The target is an SDR family oxidoreductase from Actinomycetes.

Target sequence: MRIAVTTPTGNVGRHVVALLIRAGLRPLVLARDPGRLDPGVRREVDAVAVDQRDPEAVIAATAGVDALFWVDPRPRARTRSTTTRRPRRAW

Starting minibinder: NEELEEYKEYMEKFEESIKKGEAIPLPIPKALGFKAIIYKNPTKEEIKKILEDLKNGKPVPIKASKEVAEIMLKIMKGLYEEMKKEEQQ

However plausible they look, the structures and binding effects described here are computed predictions, not measurements.

## Variant 1

F34Y+Y39A leaves computed binding about level, so the starting binder remains the working design. On binder strand 1, the more polar Tyr34 trades phenylalanine's contacts with target Val12 and Phe69 for Asp72. In the following loop, Ala39 loses the backbone hydrogen bond to target Ala67, at no evident cost.

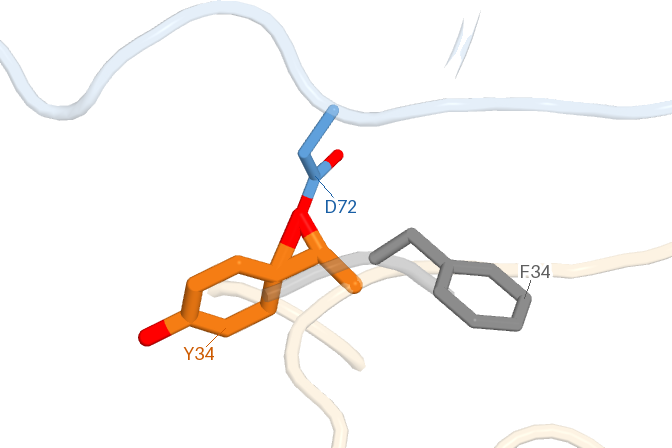
F34Y beside target Asp72, with the old side chain gray, the new one orange and the target blue. Only one of the repeated predictions is pictured each time, with dashes for its possible hydrogen bonds; a bond that most other predictions lack is treated as absent in the text.

## Variant 2

With N41D+K48F+L51A, computed binding hardly moves, and the edits are dropped. Binder loop residue 41 shifts its hydrogen bond from target Val65 to Gly64. On helix 2, Phe48 forfeits the salt bridge to target Glu56, while the short Ala51 leaves target Pro55 and only grazes Trp70. The contacts do not explain why these losses are tolerated.

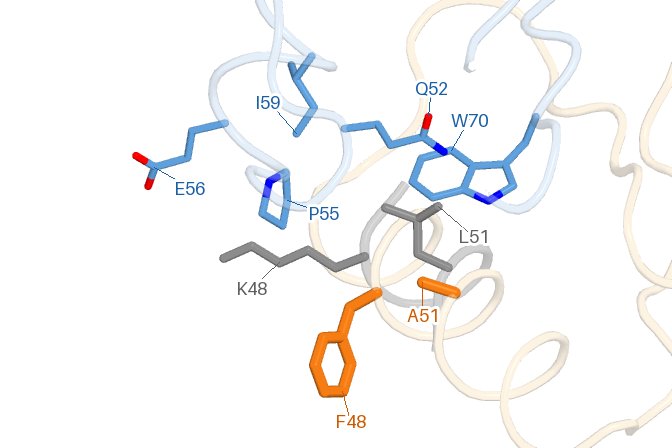
L51A and K48F near target Pro55, Glu56 and Trp70.

## Variant 3

I37F+L51H+I71L makes little difference to computed binding and is not kept. Binder strand residue 37 switches from target Trp70 to Phe69. His51 retains target Pro55 and Trp70, adds Arg53 and hydrogen-bonds to the Gln52 backbone, while Leu71 on helix 3 keeps isoleucine's partners. Losses at binder positions 34, 36 and 39 may cancel any gain.

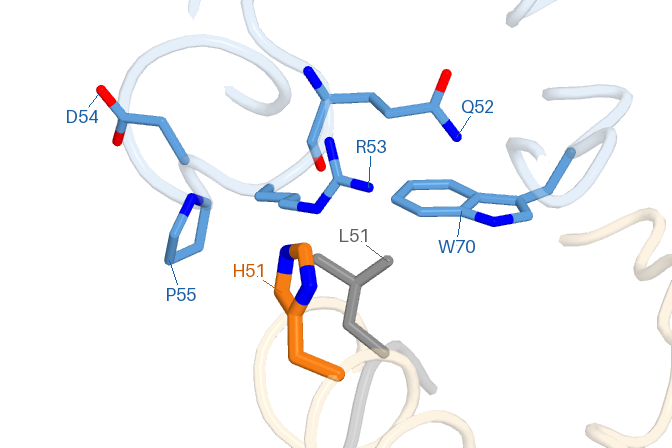
L51H among target Gln52, Arg53, Pro55 and Trp70.

## Variant 4

Y39L+V68Y+I71E sends computed binding down and is discarded. The binder cannot be placed reliably, so only the old contacts offer clues. Its Val68 lay against target Met1, and its Ile71 against Met1, Ile3 and Leu25. A charged glutamate probably suits that nonpolar patch poorly, though the other edits may contribute.

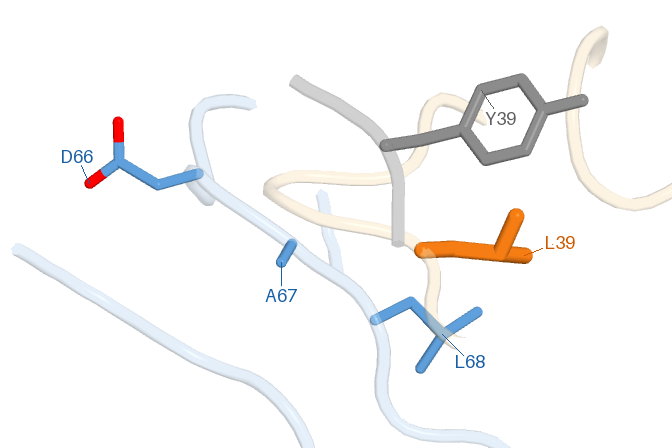
Y39L laid onto the earlier pose, near target Asp66, Ala67 and Leu68.

## Variant 5

After I37L+N56Q+E82I, computed binding goes up, and this becomes the working design. Binder residue 37 exchanges target Trp70 for Leu68, touching it and hydrogen-bonding backbone to backbone, which may improve strand pairing. Ile82 on helix 3 offers target His15 a nonpolar surface in place of glutamate. Binder residue 56 stays off the interface. No single edit can be credited.

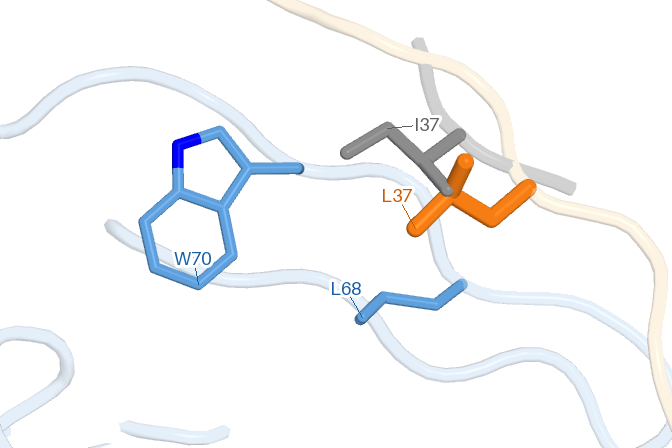
I37L next to target Leu68 and Trp70.

## Variant 6

K44Y+V68R+E86Q brings computed binding far down and is rejected, with no dependable model of the complex. On binder helix 2, Tyr44 cannot reproduce lysine's salt bridge to target Glu56. On helix 3, Arg68 puts a long, charged side chain where valine met target Met1. Either seems a likelier cause than replacing Glu86, which only brushed target His15.

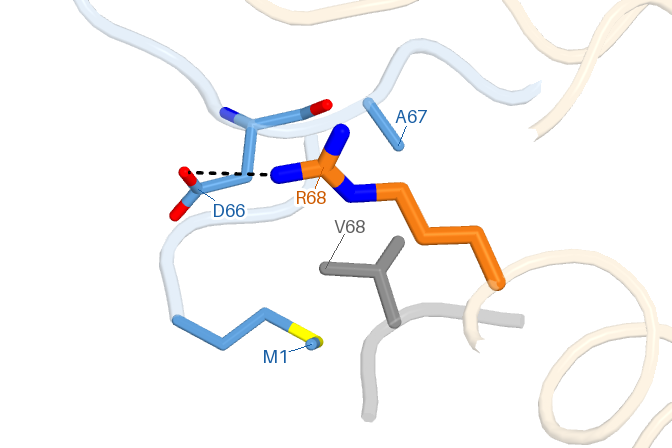
V68R with target Met1, Asp66 and Ala67.

## Variant 7

Under L32K+F34I+L51N, computed binding holds roughly steady, and the working design stands. Binder loop residue 32 loses its faint touch on target Val12. Ile34 keeps that valine but not Phe69 or Val71, and polar Asn51 gives up target Trp70. New contacts, including a salt bridge from binder Lys35 to target Asp72, may compensate.

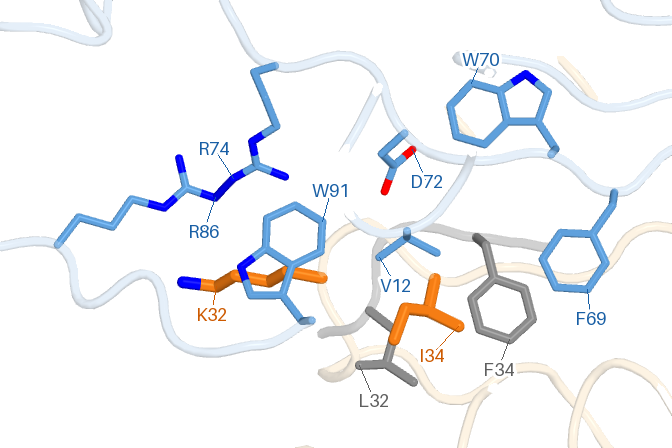
F34I and L32K near target Val12, Phe69 and Asp72.

## Variant 8

L32E+F34L+K40R leaves computed binding essentially unchanged and is set aside. Binder Leu34 reaches target Val12 but misses the aromatic ring's other partners. In the loops, Glu32 meets target Pro75 and Arg40 stays peripheral. The strand's backbone bonding moves from target Leu68 and Trp70 to Phe69, and binder Lys35 pairs with target Asp72, apparently an even exchange.

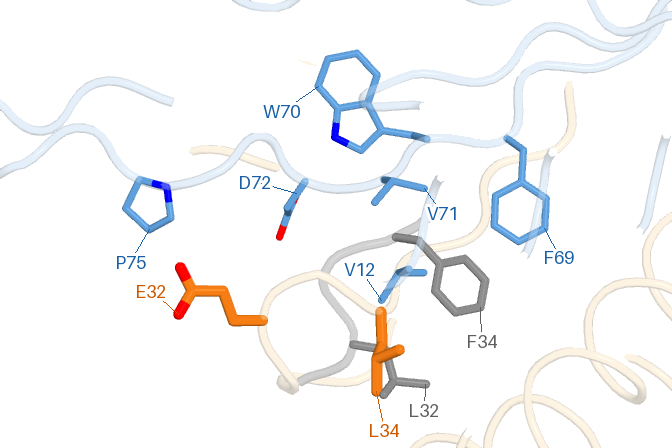
F34L and L32E with target Val12, Phe69 and Pro75.

## Variant 9

With G33E+N41A+L79M, computed binding goes down, so none is kept. Binder loop residue 33 loses its backbone hydrogen bond to target Asp72 and touches Val12 instead, while Leu37 loses its bond to target Leu68. Glycine may allow a backbone shape that glutamate resists. That could outweigh the new bond from Ala41 to target Val65 and the reach of Met79, on helix 3, to target Leu19.

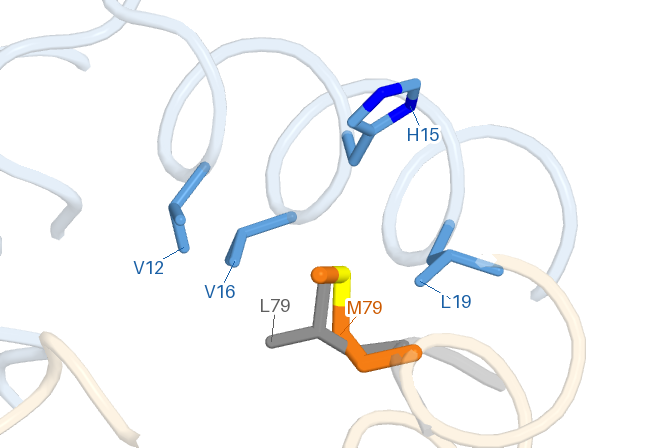
L79M facing target His15 and Leu19.

## Variant 10

E67I+I75P drives computed binding sharply down and is abandoned. No trustworthy bound arrangement emerges. Binder Ile75 sat among target Val16, Leu19, Leu20 and Phe69, whereas Glu67 only skimmed target Met1. Proline is the likelier culprit, since it removes a well-seated side chain and lacks the backbone NH that helix 3 needs.

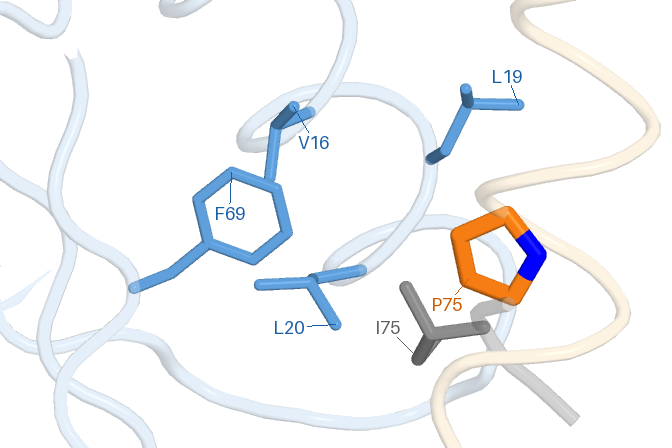
I75P amid target Val16, Leu19, Leu20 and Phe69.

## Variant 11

For L37F+L79M+E86Y, computed binding stays about the same, and the edits are left out. The bulkier binder Phe37 loses the backbone bond to target Leu68, Met79 adds target Leu19 and Trp91, and Tyr86 remains marginal. Methionine's acceptability here suggests it was not the sole problem in variant 9.

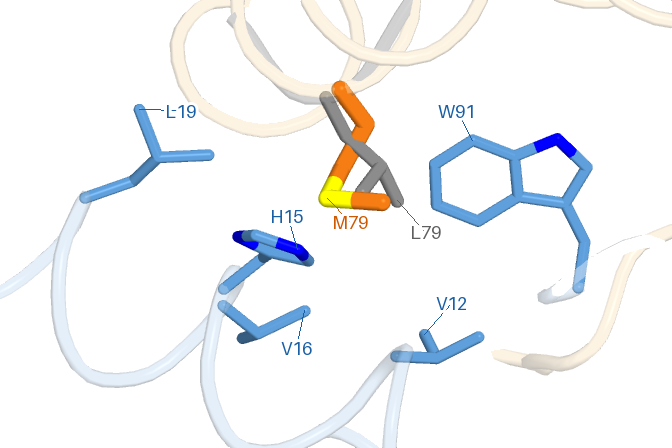
L79M beside target His15, Leu19 and Trp91.

## Variant 12

K35H+E87A moves computed binding up, and both edits join the working design. On the binder strand, His35 keeps the backbone hydrogen bond to target Trp70 and now also rests against that residue, plausibly because a flat ring suits tryptophan. Binder residue 87 has no lasting contact either way, but on its helix Leu79 gains target Val12 and Glu86 hydrogen-bonds to target His15.

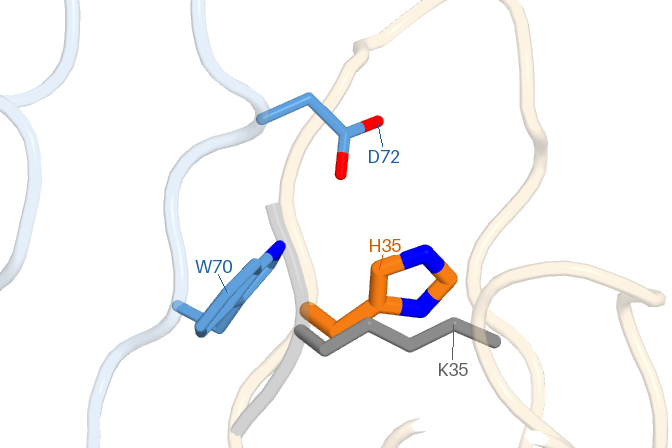
K35H alongside target Trp70 and Asp72.

## Variant 13

With F34R+V68F+I82L, computed binding goes down steeply, and the variant is dropped. Its placement is too uncertain to read contacts from. Binder Arg34 brings charge to a site lined by target Val12, Phe69 and Val71, and Phe68 may crowd target Met1 and Asp66. Leu82, replacing an isoleucine against target His15 and Leu19, seems milder.

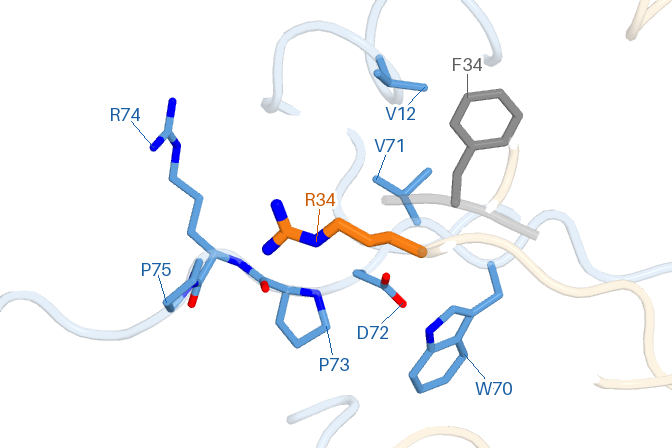
F34R laid onto the earlier pose, near target Val12, Val71 and Asp72.

## Variant 14

K55Q+I71F takes computed binding up and is carried forward. Binder Ile71 had come to touch only target Met1, whereas the broader phenylalanine also covers Leu20, Ala23 and Leu25. On helix 2, Gln55 meets target Arg53 and Trp70 where lysine made no stable contact, perhaps because arginine repelled it. Both edits may help, despite lost contacts at binder positions 68 and 75.

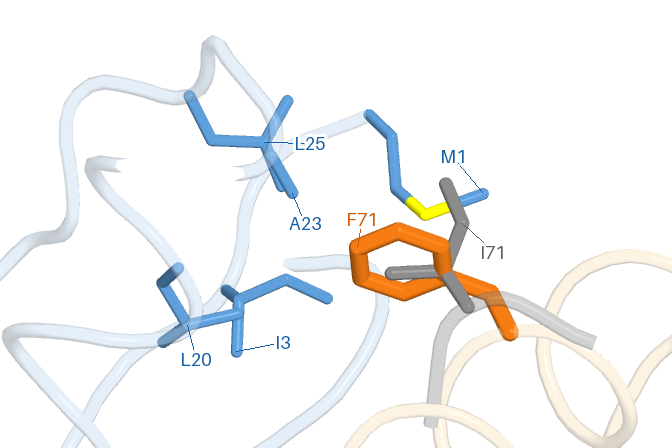
I71F against target Met1, Leu20, Ala23 and Leu25.

## Variant 15

L51F+Q55K+I82E pushes computed binding down, leaving the working design as it was. Binder Phe51 finds only the partners leucine had: target Pro55, Val58 and Trp70. The reversions look more costly, as Lys55 lets go of target Arg53 and Trp70, and Glu82 keeps target His15 but loses nonpolar Leu19.

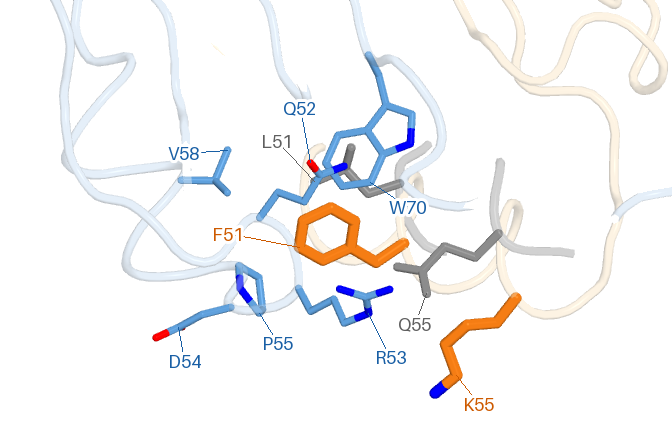
L51F and Q55K near target Arg53, Pro55, Val58 and Trp70.

## Variant 16

After Q55K+V68L, computed binding goes down, and neither edit stays. Binder Leu68 trades target Asp66 for Met1 and Ala67, while Lys55 again loses glutamine's contacts. The repeated decline points toward glutamine at 55, although that edit is never tested alone.

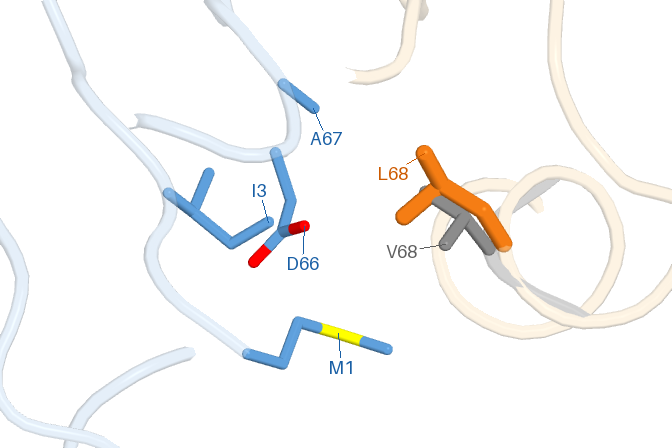
V68L among target Met1, Asp66 and Ala67.

## Variant 17

F34I+K48R+F71G brings computed binding down and is not adopted. Lacking a side chain, binder Gly71 vacates target Leu20, Ala23 and Leu25 and scarcely reaches Met1. Ile34 loses target Phe69 and Val71, and Arg48 fails to keep the salt bridge to target Glu56. Similar losses at 34 and 48 were tolerated earlier, making Gly71 the leading suspect.

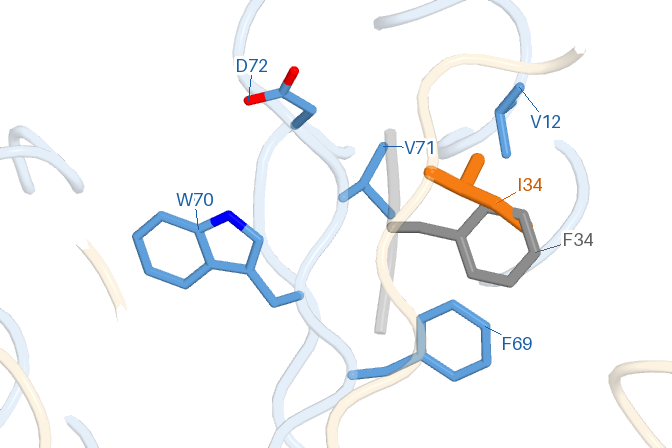
F34I with target Val12, Phe69 and Val71.

## Variant 18

With F14L+A36V+I47A, computed binding goes up, and the working design takes all three. On the binder strand, Val36 settles against target Phe69, which alanine hardly reached. On helix 2, the smaller Ala47 still touches target Ile59 and may make room for Leu51, which gains that contact as Lys44 loses it. Binder residue 14, on helix 1, stays off the interface, so any effect is presumably indirect.

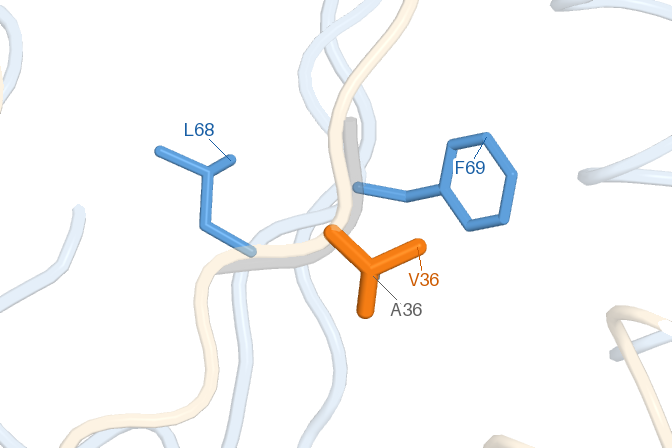
A36V next to target Leu68 and Phe69.

## Variant 19

K13E+L54F sends computed binding down and is discarded. Binder residue 13 has no lasting target contact before or after, and Phe54 on helix 2 meets target Trp70 as leucine did. Binder Tyr39 even gains hydrogen bonds to target Thr62 and Asp66, so the contacts leave this decline unexplained.

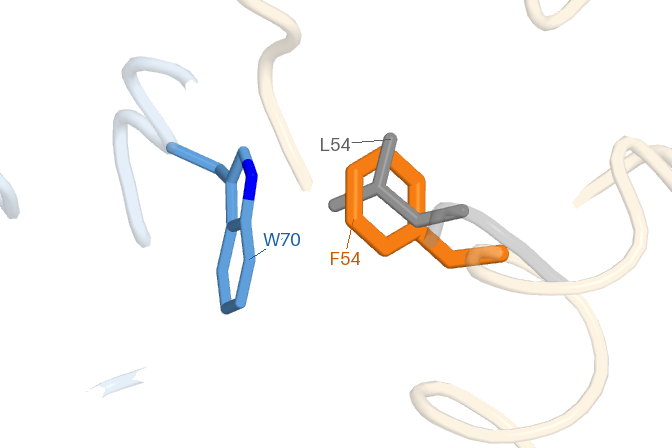
L54F beside target Trp70.

## What the predictions favor

Variant 18 is the best design, with computed binding far above the start. It carries F14L+K35H+A36V+I37L+I47A+K55Q+N56Q+I71F+E82I+E87A.

Final sequence: NEELEEYKEYMEKLEESIKKGEAIPLPIPKALGFHVLIYKNPTKEEAKKILEDLQQGKPVPIKASKEVAEFMLKIMKGLYEIMKKEAQQ

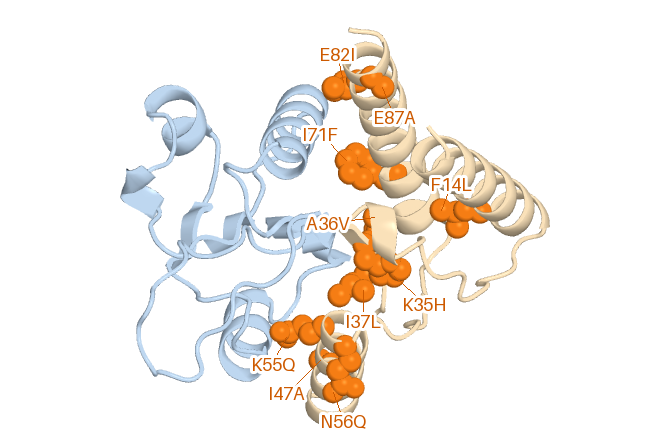
The final complex, with the target pale blue, the binder pale orange and side chains changed from the start as orange spheres.

The predictions favor a binder strand that pairs with the target backbone, supported by largely nonpolar helix faces. Because edits came in groups, individual preferences are inferences. Binder Gly33, His35 and Leu37 supply backbone bonds to target Asp72, Trp70 and Leu68, respectively. Binder Val36 and Phe34 cover target Phe69, though position 34 also accepts other large, uncharged residues.

On binder helix 2, the favored pattern is a small residue at 47, with leucine at 54 and neutral glutamine at 55 against target Trp70. Binder Leu51 is well connected but tolerant of substitution. Helix 3 does best with an aromatic ring at 71 over target Met1, Leu20, Ala23 and Leu25, and aliphatic residues at 75, 79 and 82 along the target helix bearing His15 and Leu19.

Computed binding goes down in variants with charge at binder positions 33, 34 or 71, charge restored at 55 or 82, larger residues at 54 or 68, glycine at 71 or proline at 75, so the predictions favor avoiding these.